Biochemist: The target is a DUF2787 family protein from Yersinia intermedia: MKSKLLAVSFVFRDIHYSPDNGGYHPVEIRLTHDNDQFYFDYITDLAYMGHVYPELEKEIDFSWSQHYAFYAGVGDLTHRDGCELFTLWQSNFINYWLMGVYTPQILWES

The starting nanobody, numbered sequentially along its chain, is: QVQLVESGGGSVQAGGSLRLSCAASGVTLGLFFMGWFRQAPGKQREFVAAIILGDVLIYYADSVKGRFTITRDNAKNTMYLQMDSLKPEDTAVYYCNALALLFSTDGNDYWGQGTQVTVSS

Structural biologist: Every structure and outcome here is a computed prediction, with no laboratory measurement behind it.

Biochemist: What does L101N, in the binder's CDR3, do?

Structural biologist: The modelled interface deteriorates sharply. L101 lies against the target's F40, F86 and Q90, with a backbone hydrogen bond to Q90, whereas the mutant has no reliable placement. A polar amide probably suits those aromatic neighbours poorly.

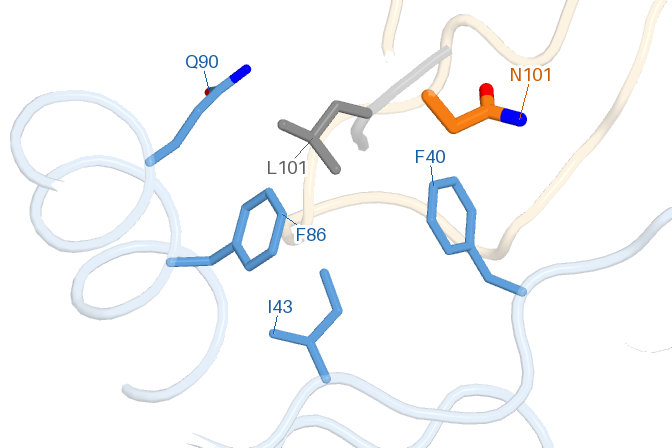
L101N laid onto the earlier pose near target F40, I43, F86 and Q90, with the old side chain gray, the new one orange and target residues blue. Each close-up shows one of several predicted models, with close polar atoms joined by dashes; a bond that most other predictions lack is treated as absent in the text.

Biochemist: And F32D, in CDR1?

Structural biologist: The modelled interface deteriorates, and the binder's position becomes uncertain. F32 covers the target's F10, I29, L31 and F40, a hydrophobic patch where burying a carboxylate is likely to be costly.

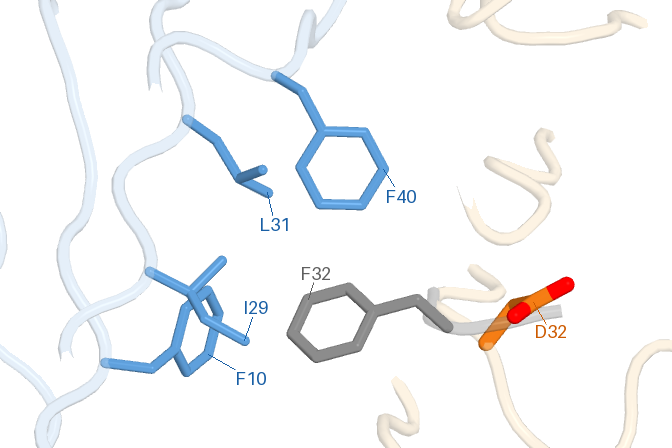
F32D laid onto the earlier pose near target F10, I29, L31 and F40.

Biochemist: What about F32Y, I52M, L57Q and L102A together?

Structural biologist: They make the modelled interface deteriorate badly, leaving no trustworthy pose. Besides altering F32, they replace I52, which touches target F10, L57, which touches target P104 and I106, and L102, whose backbone bonds to target W64. Added polarity at 32 and 57 may matter, but no single substitution can be blamed.

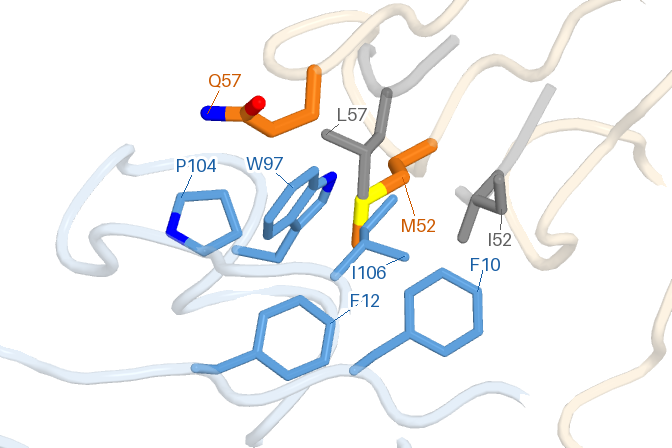
L57Q and I52M with target F10, F12, W97, P104 and I106.

Biochemist: How does L101P with S104R fare?

Structural biologist: There is a large deterioration in the modelled interface, with no dependable docking. S104 only grazes the target's W64, while L101 is well embedded. Proline removes leucine's reach and constrains the loop, so I suspect it, although the arginine could contribute.

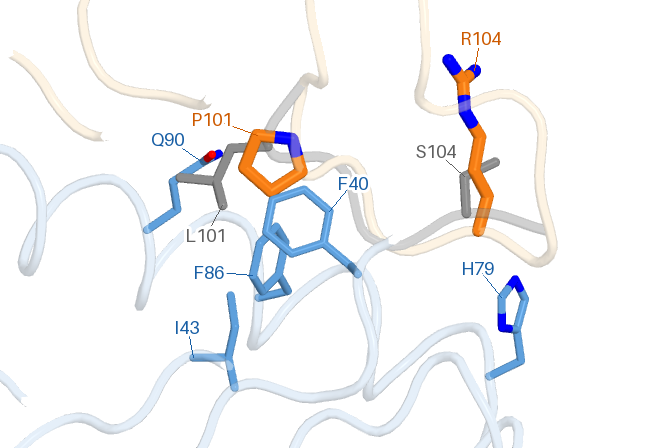
L101P and S104R with target F40, I43, H79, F86 and Q90.

Biochemist: What happens with T105E, in CDR3?

Structural biologist: The modelled interface improves, making this the best design so far. Threonine hardly reaches the target's H67, whereas the longer glutamate rests against its helical residue H79. A carboxylate can suit a histidine neighbour, though no salt bridge is predicted.

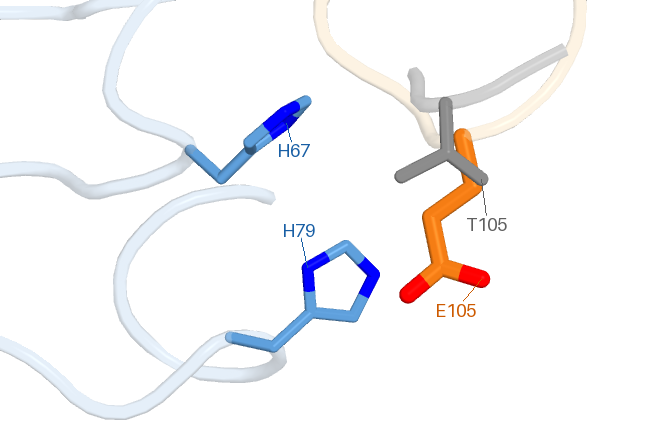
T105E with target H67 and H79.

Biochemist: Keeping E105, what does L53V do in CDR2?

Structural biologist: It causes the modelled interface to deteriorate. Leucine touches the target's F12, F93 and W97. Valine retains F12 and W97 and adds a backbone hydrogen bond to W97, but loses F93. Perhaps it still takes up room while offering less packing in return.

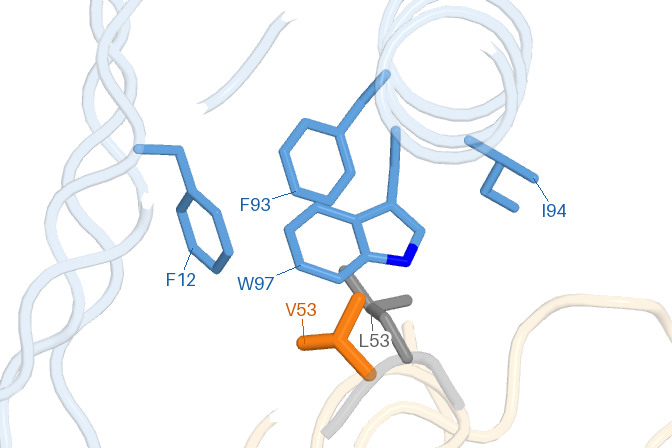
L53V with target F12, F93, I94 and W97.

Biochemist: And L102V, in CDR3?

Structural biologist: Here too the modelled interface deteriorates. Both residues make the same backbone hydrogen bond to the target's W64, so the contacts don't explain the difference.

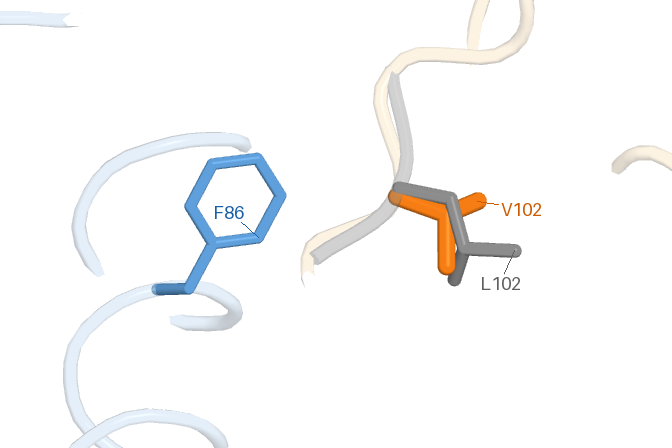
L102V with target F86.

Biochemist: What comes of pairing F32L with A100V?

Structural biologist: The modelled interface deteriorates greatly, and no convincing pose emerges. Leucine offers the target's F10, I29, L31 and F40 less surface than a ring does, and valine adds bulk where A100 just brushes target F40. Either could be responsible.

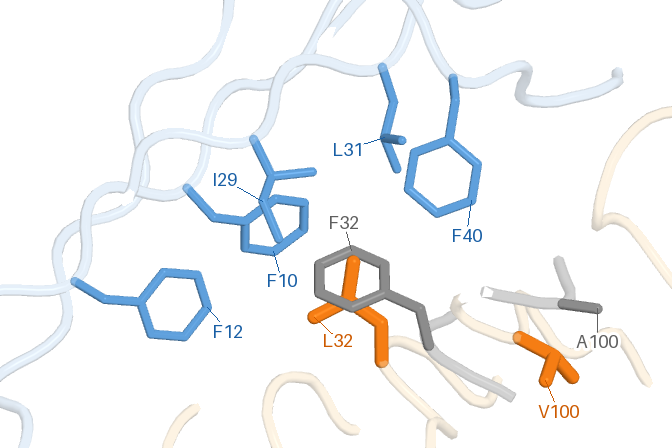
F32L and A100V with target F10, F12, I29, L31 and F40.

Biochemist: How about L102T with D109N, both in CDR3?

Structural biologist: The modelled interface improves, and both substitutions join the best design so far. T102 keeps the backbone bond to target W64. D109 hydrogen-bonds to target Q37, while N109 leans on Q37 and bonds to the backbone of target F38. The binder's W111 gains a hydrogen bond to Q37, and its L53 a backbone bond to target W97. An amide can donate as well as accept hydrogen bonds, which may help, but neither substitution is isolated.

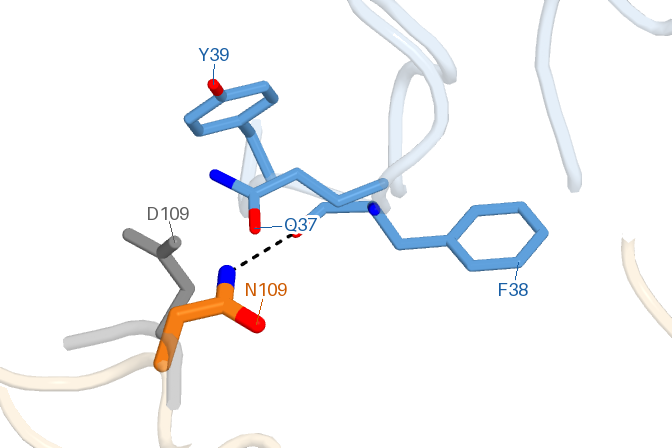
D109N with target Q37, F38 and Y39.

Biochemist: What does L53G do on that background?

Structural biologist: It improves the modelled interface and is carried forward. Glycine gives up leucine's packing on target F12, F93 and W97, and its backbone bond, now only skimming W97. Elsewhere, binder F32 reaches W97, F37 meets target D36, and R45 forms a salt bridge with D36, while V56, L57 and L99 lose contact with target W97, P104 and L31 respectively. Removing the side chain may let the binder settle differently.

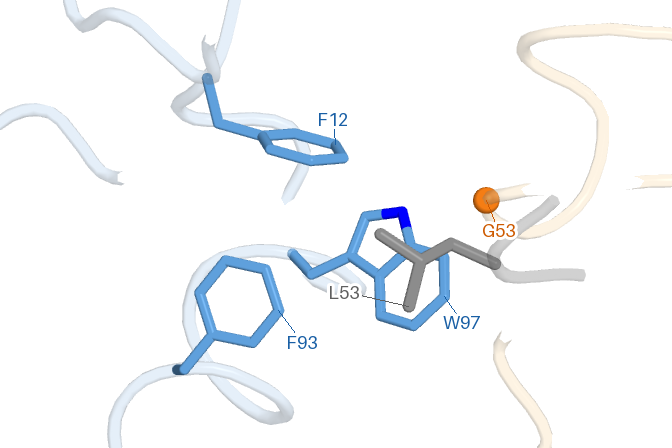
L53G with target F12, F93 and W97.

Biochemist: And G53R from there?

Structural biologist: The modelled interface deteriorates. Arginine lies against target F12 and W97, and the binder's L57 and L99 regain their lost contacts. However, binder V56 leaves target F10 and I106, and L57 leaves target W108. As with leucine and valine, a side chain here seems to hinder a better overall fit.

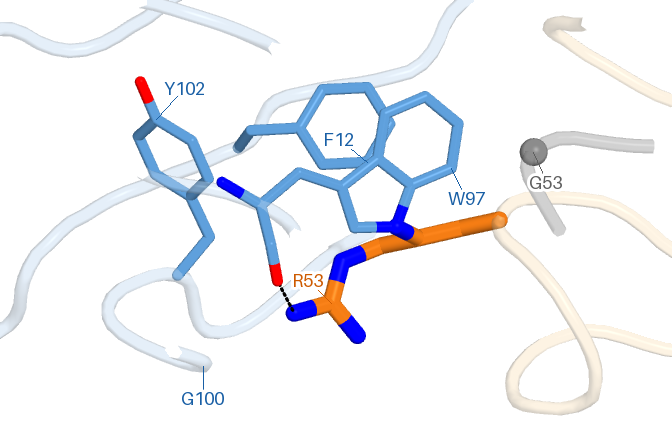
G53R with target F12, W97, G100 and Y102.

Biochemist: What if I52V, G53R, L101K and F103E come together?

Structural biologist: The modelled interface deteriorates severely, and the binder cannot be placed with confidence. I52 touches target F10, L101 by now sits among target F40, Q90, F93 and I94, and F103 nestles among target F62, W64, A69, G82, C83 and F86. Charges in these largely nonpolar sites are plausible culprits, though G53R is unfavorable even alone.

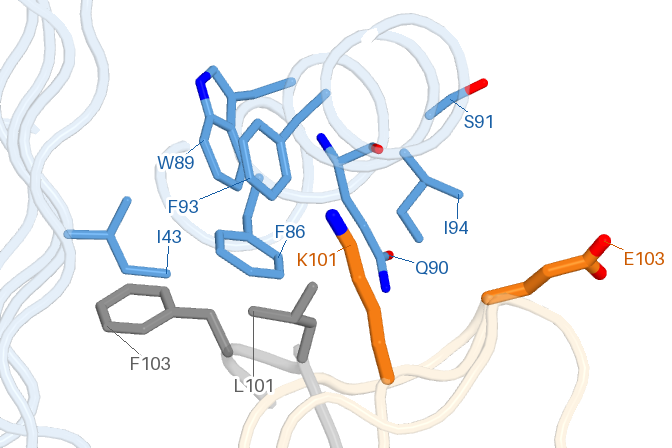
L101K and F103E laid onto the earlier pose near target I43, F86, W89, Q90, F93 and I94.

Biochemist: What about L29S, F33M, L57V and F103Y?

Structural biologist: With these the modelled interface improves, and all four enter the best design so far. Y103 keeps phenylalanine's contacts, adds target H79 and hydrogen-bonds to the backbone of target Y68. V57 holds target F10, I106 and W108 as leucine does. Position 29 stays peripheral, and M33 loses the contact F33 makes with target F38. Binder I52 picks up F38, L101 picks up target F86, and F47 meets target D36 as R45 lets go of it. The tyrosine hydroxyl is an appealing explanation, but the credit belongs to the group.

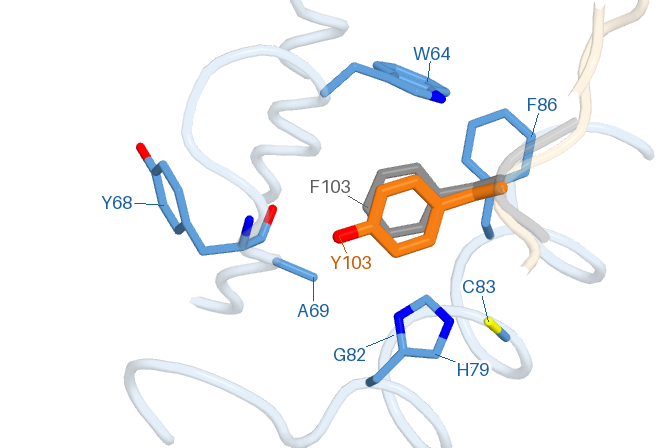
F103Y with target W64, Y68, A69, H79, G82, C83 and F86.

Biochemist: Does the conservative substitution L101I change anything?

Structural biologist: Yes, the modelled interface deteriorates. Leucine spans target F40, F86 and I94, while isoleucine keeps only F86. The two are isomers, so shape apparently matters as well as hydrophobicity.

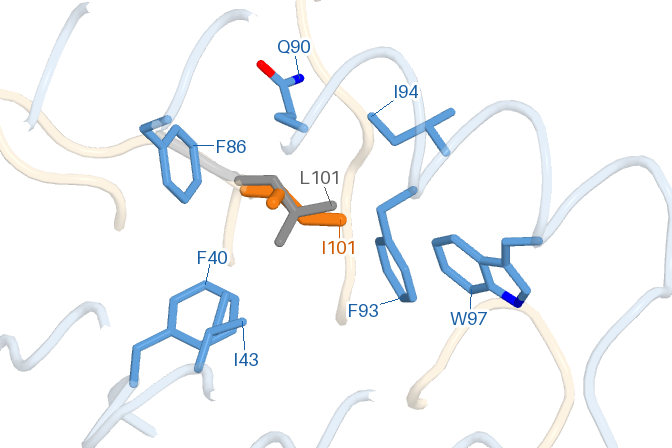
L101I with target F40, I43, F86, Q90, F93, I94 and W97.

Biochemist: And L101E?

Structural biologist: A steep deterioration of the modelled interface follows, with no credible pose. Target F40, F86 and I94 offer nothing to offset a buried charge, which fits the earlier result with polar asparagine.

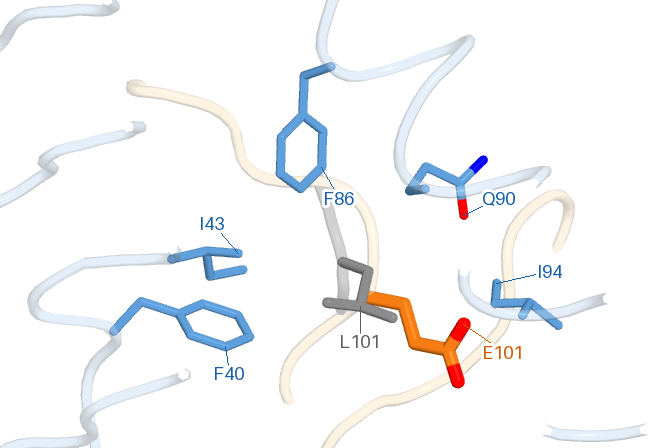
L101E laid onto the earlier pose near target F40, I43, F86, Q90 and I94.

Biochemist: How do S29M, G30P, F32D and L99S fare together?

Structural biologist: The modelled interface deteriorates drastically, and the binder adopts another pose. F32's packing on target F10, F12, I29, L31, F40 and W97 gives way to a hydrogen bond from D32 to target N92. S99 loses leucine's hold on target L31, Y39 and F40, and positions 29 and 30 lose their faint contacts. F32D is unfavorable alone in the starting design, so it probably contributes.

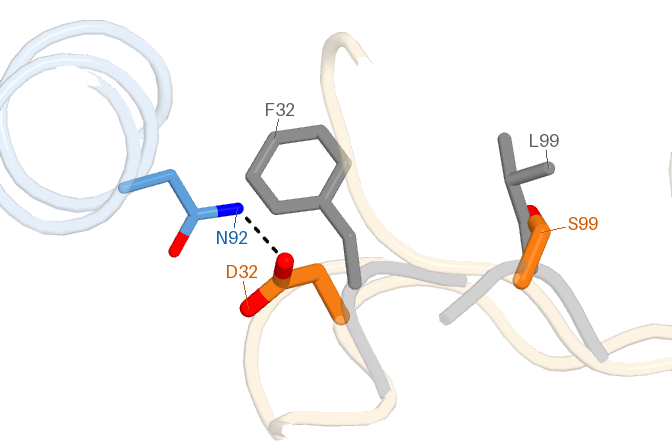
F32D and L99S near target N92, with the old binder laid onto the new pose.

Biochemist: What does Y103R do?

Structural biologist: The modelled interface deteriorates. Arginine still touches target F62, W64 and F86, but loses A69, H79, G82, C83 and the bond to Y68. Binder M33 and L99 gain target F38, while F47 loses it and L101 loses target F86. A flexible, charged chain probably fills this pocket less well than a ring.

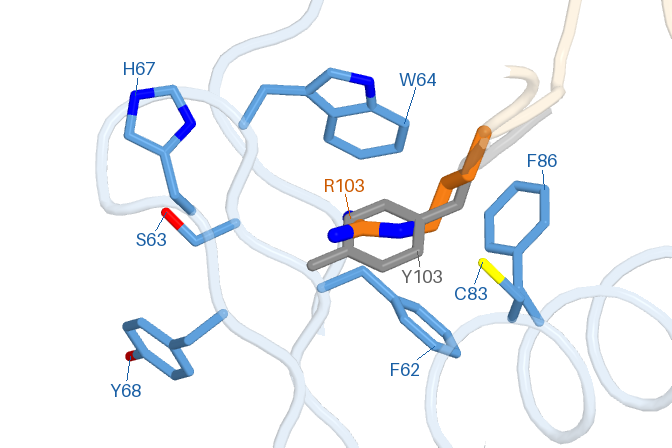
Y103R with target F62, S63, W64, H67, Y68, C83 and F86.

Biochemist: Which design is best overall?

Structural biologist: The one carrying L29S, F33M, L53G, L57V, L102T, F103Y, T105E and D109N. Its modelled interface is confidently predicted and much improved over the start: QVQLVESGGGSVQAGGSLRLSCAASGVTSGLFMMGWFRQAPGKQREFVAAIIGGDVVIYYADSVKGRFTITRDNAKNTMYLQMDSLKPEDTAVYYCNALALTYSEDGNNYWGQGTQVTVSS

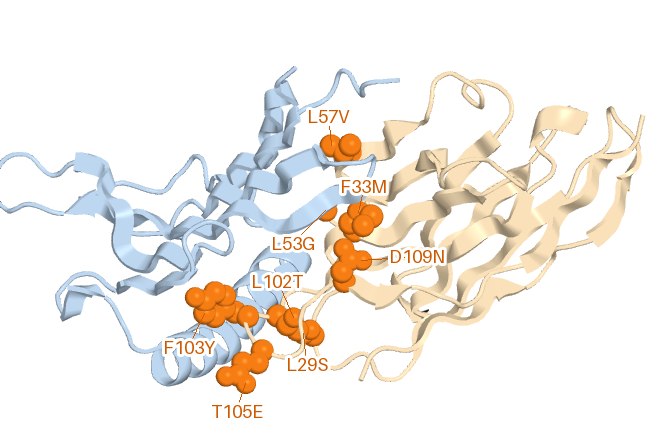
The final complex, with the target pale blue, the binder pale orange and side chains that differ from the start as orange spheres.

Biochemist: So what does this target want from a binder?

Structural biologist: The predictions favor a hydrophobic core: phenylalanine at binder position 32 over the target's strand residues F10, F12, I29, L31 and F40, leucine at 101 between target F40, F86 and I94, and an aromatic ring at 103 in the pocket lined by target F62, W64 and F86. Tyrosine there also reaches the target's backbone. Binder I52, V56, V57, Y59 and L99 extend the nonpolar contact across the target's strands, and F37, F47 and W111 meet the stretch from target D36 to F38.

They also favor glycine at binder 53, glutamate at 105 beside target H79, and T102 together with N109, which hydrogen-bonds to target Q37. They disfavor charge at 32, 101 or 103, asparagine or even isoleucine at 101, valine at 102, and leucine, valine or arginine at 53.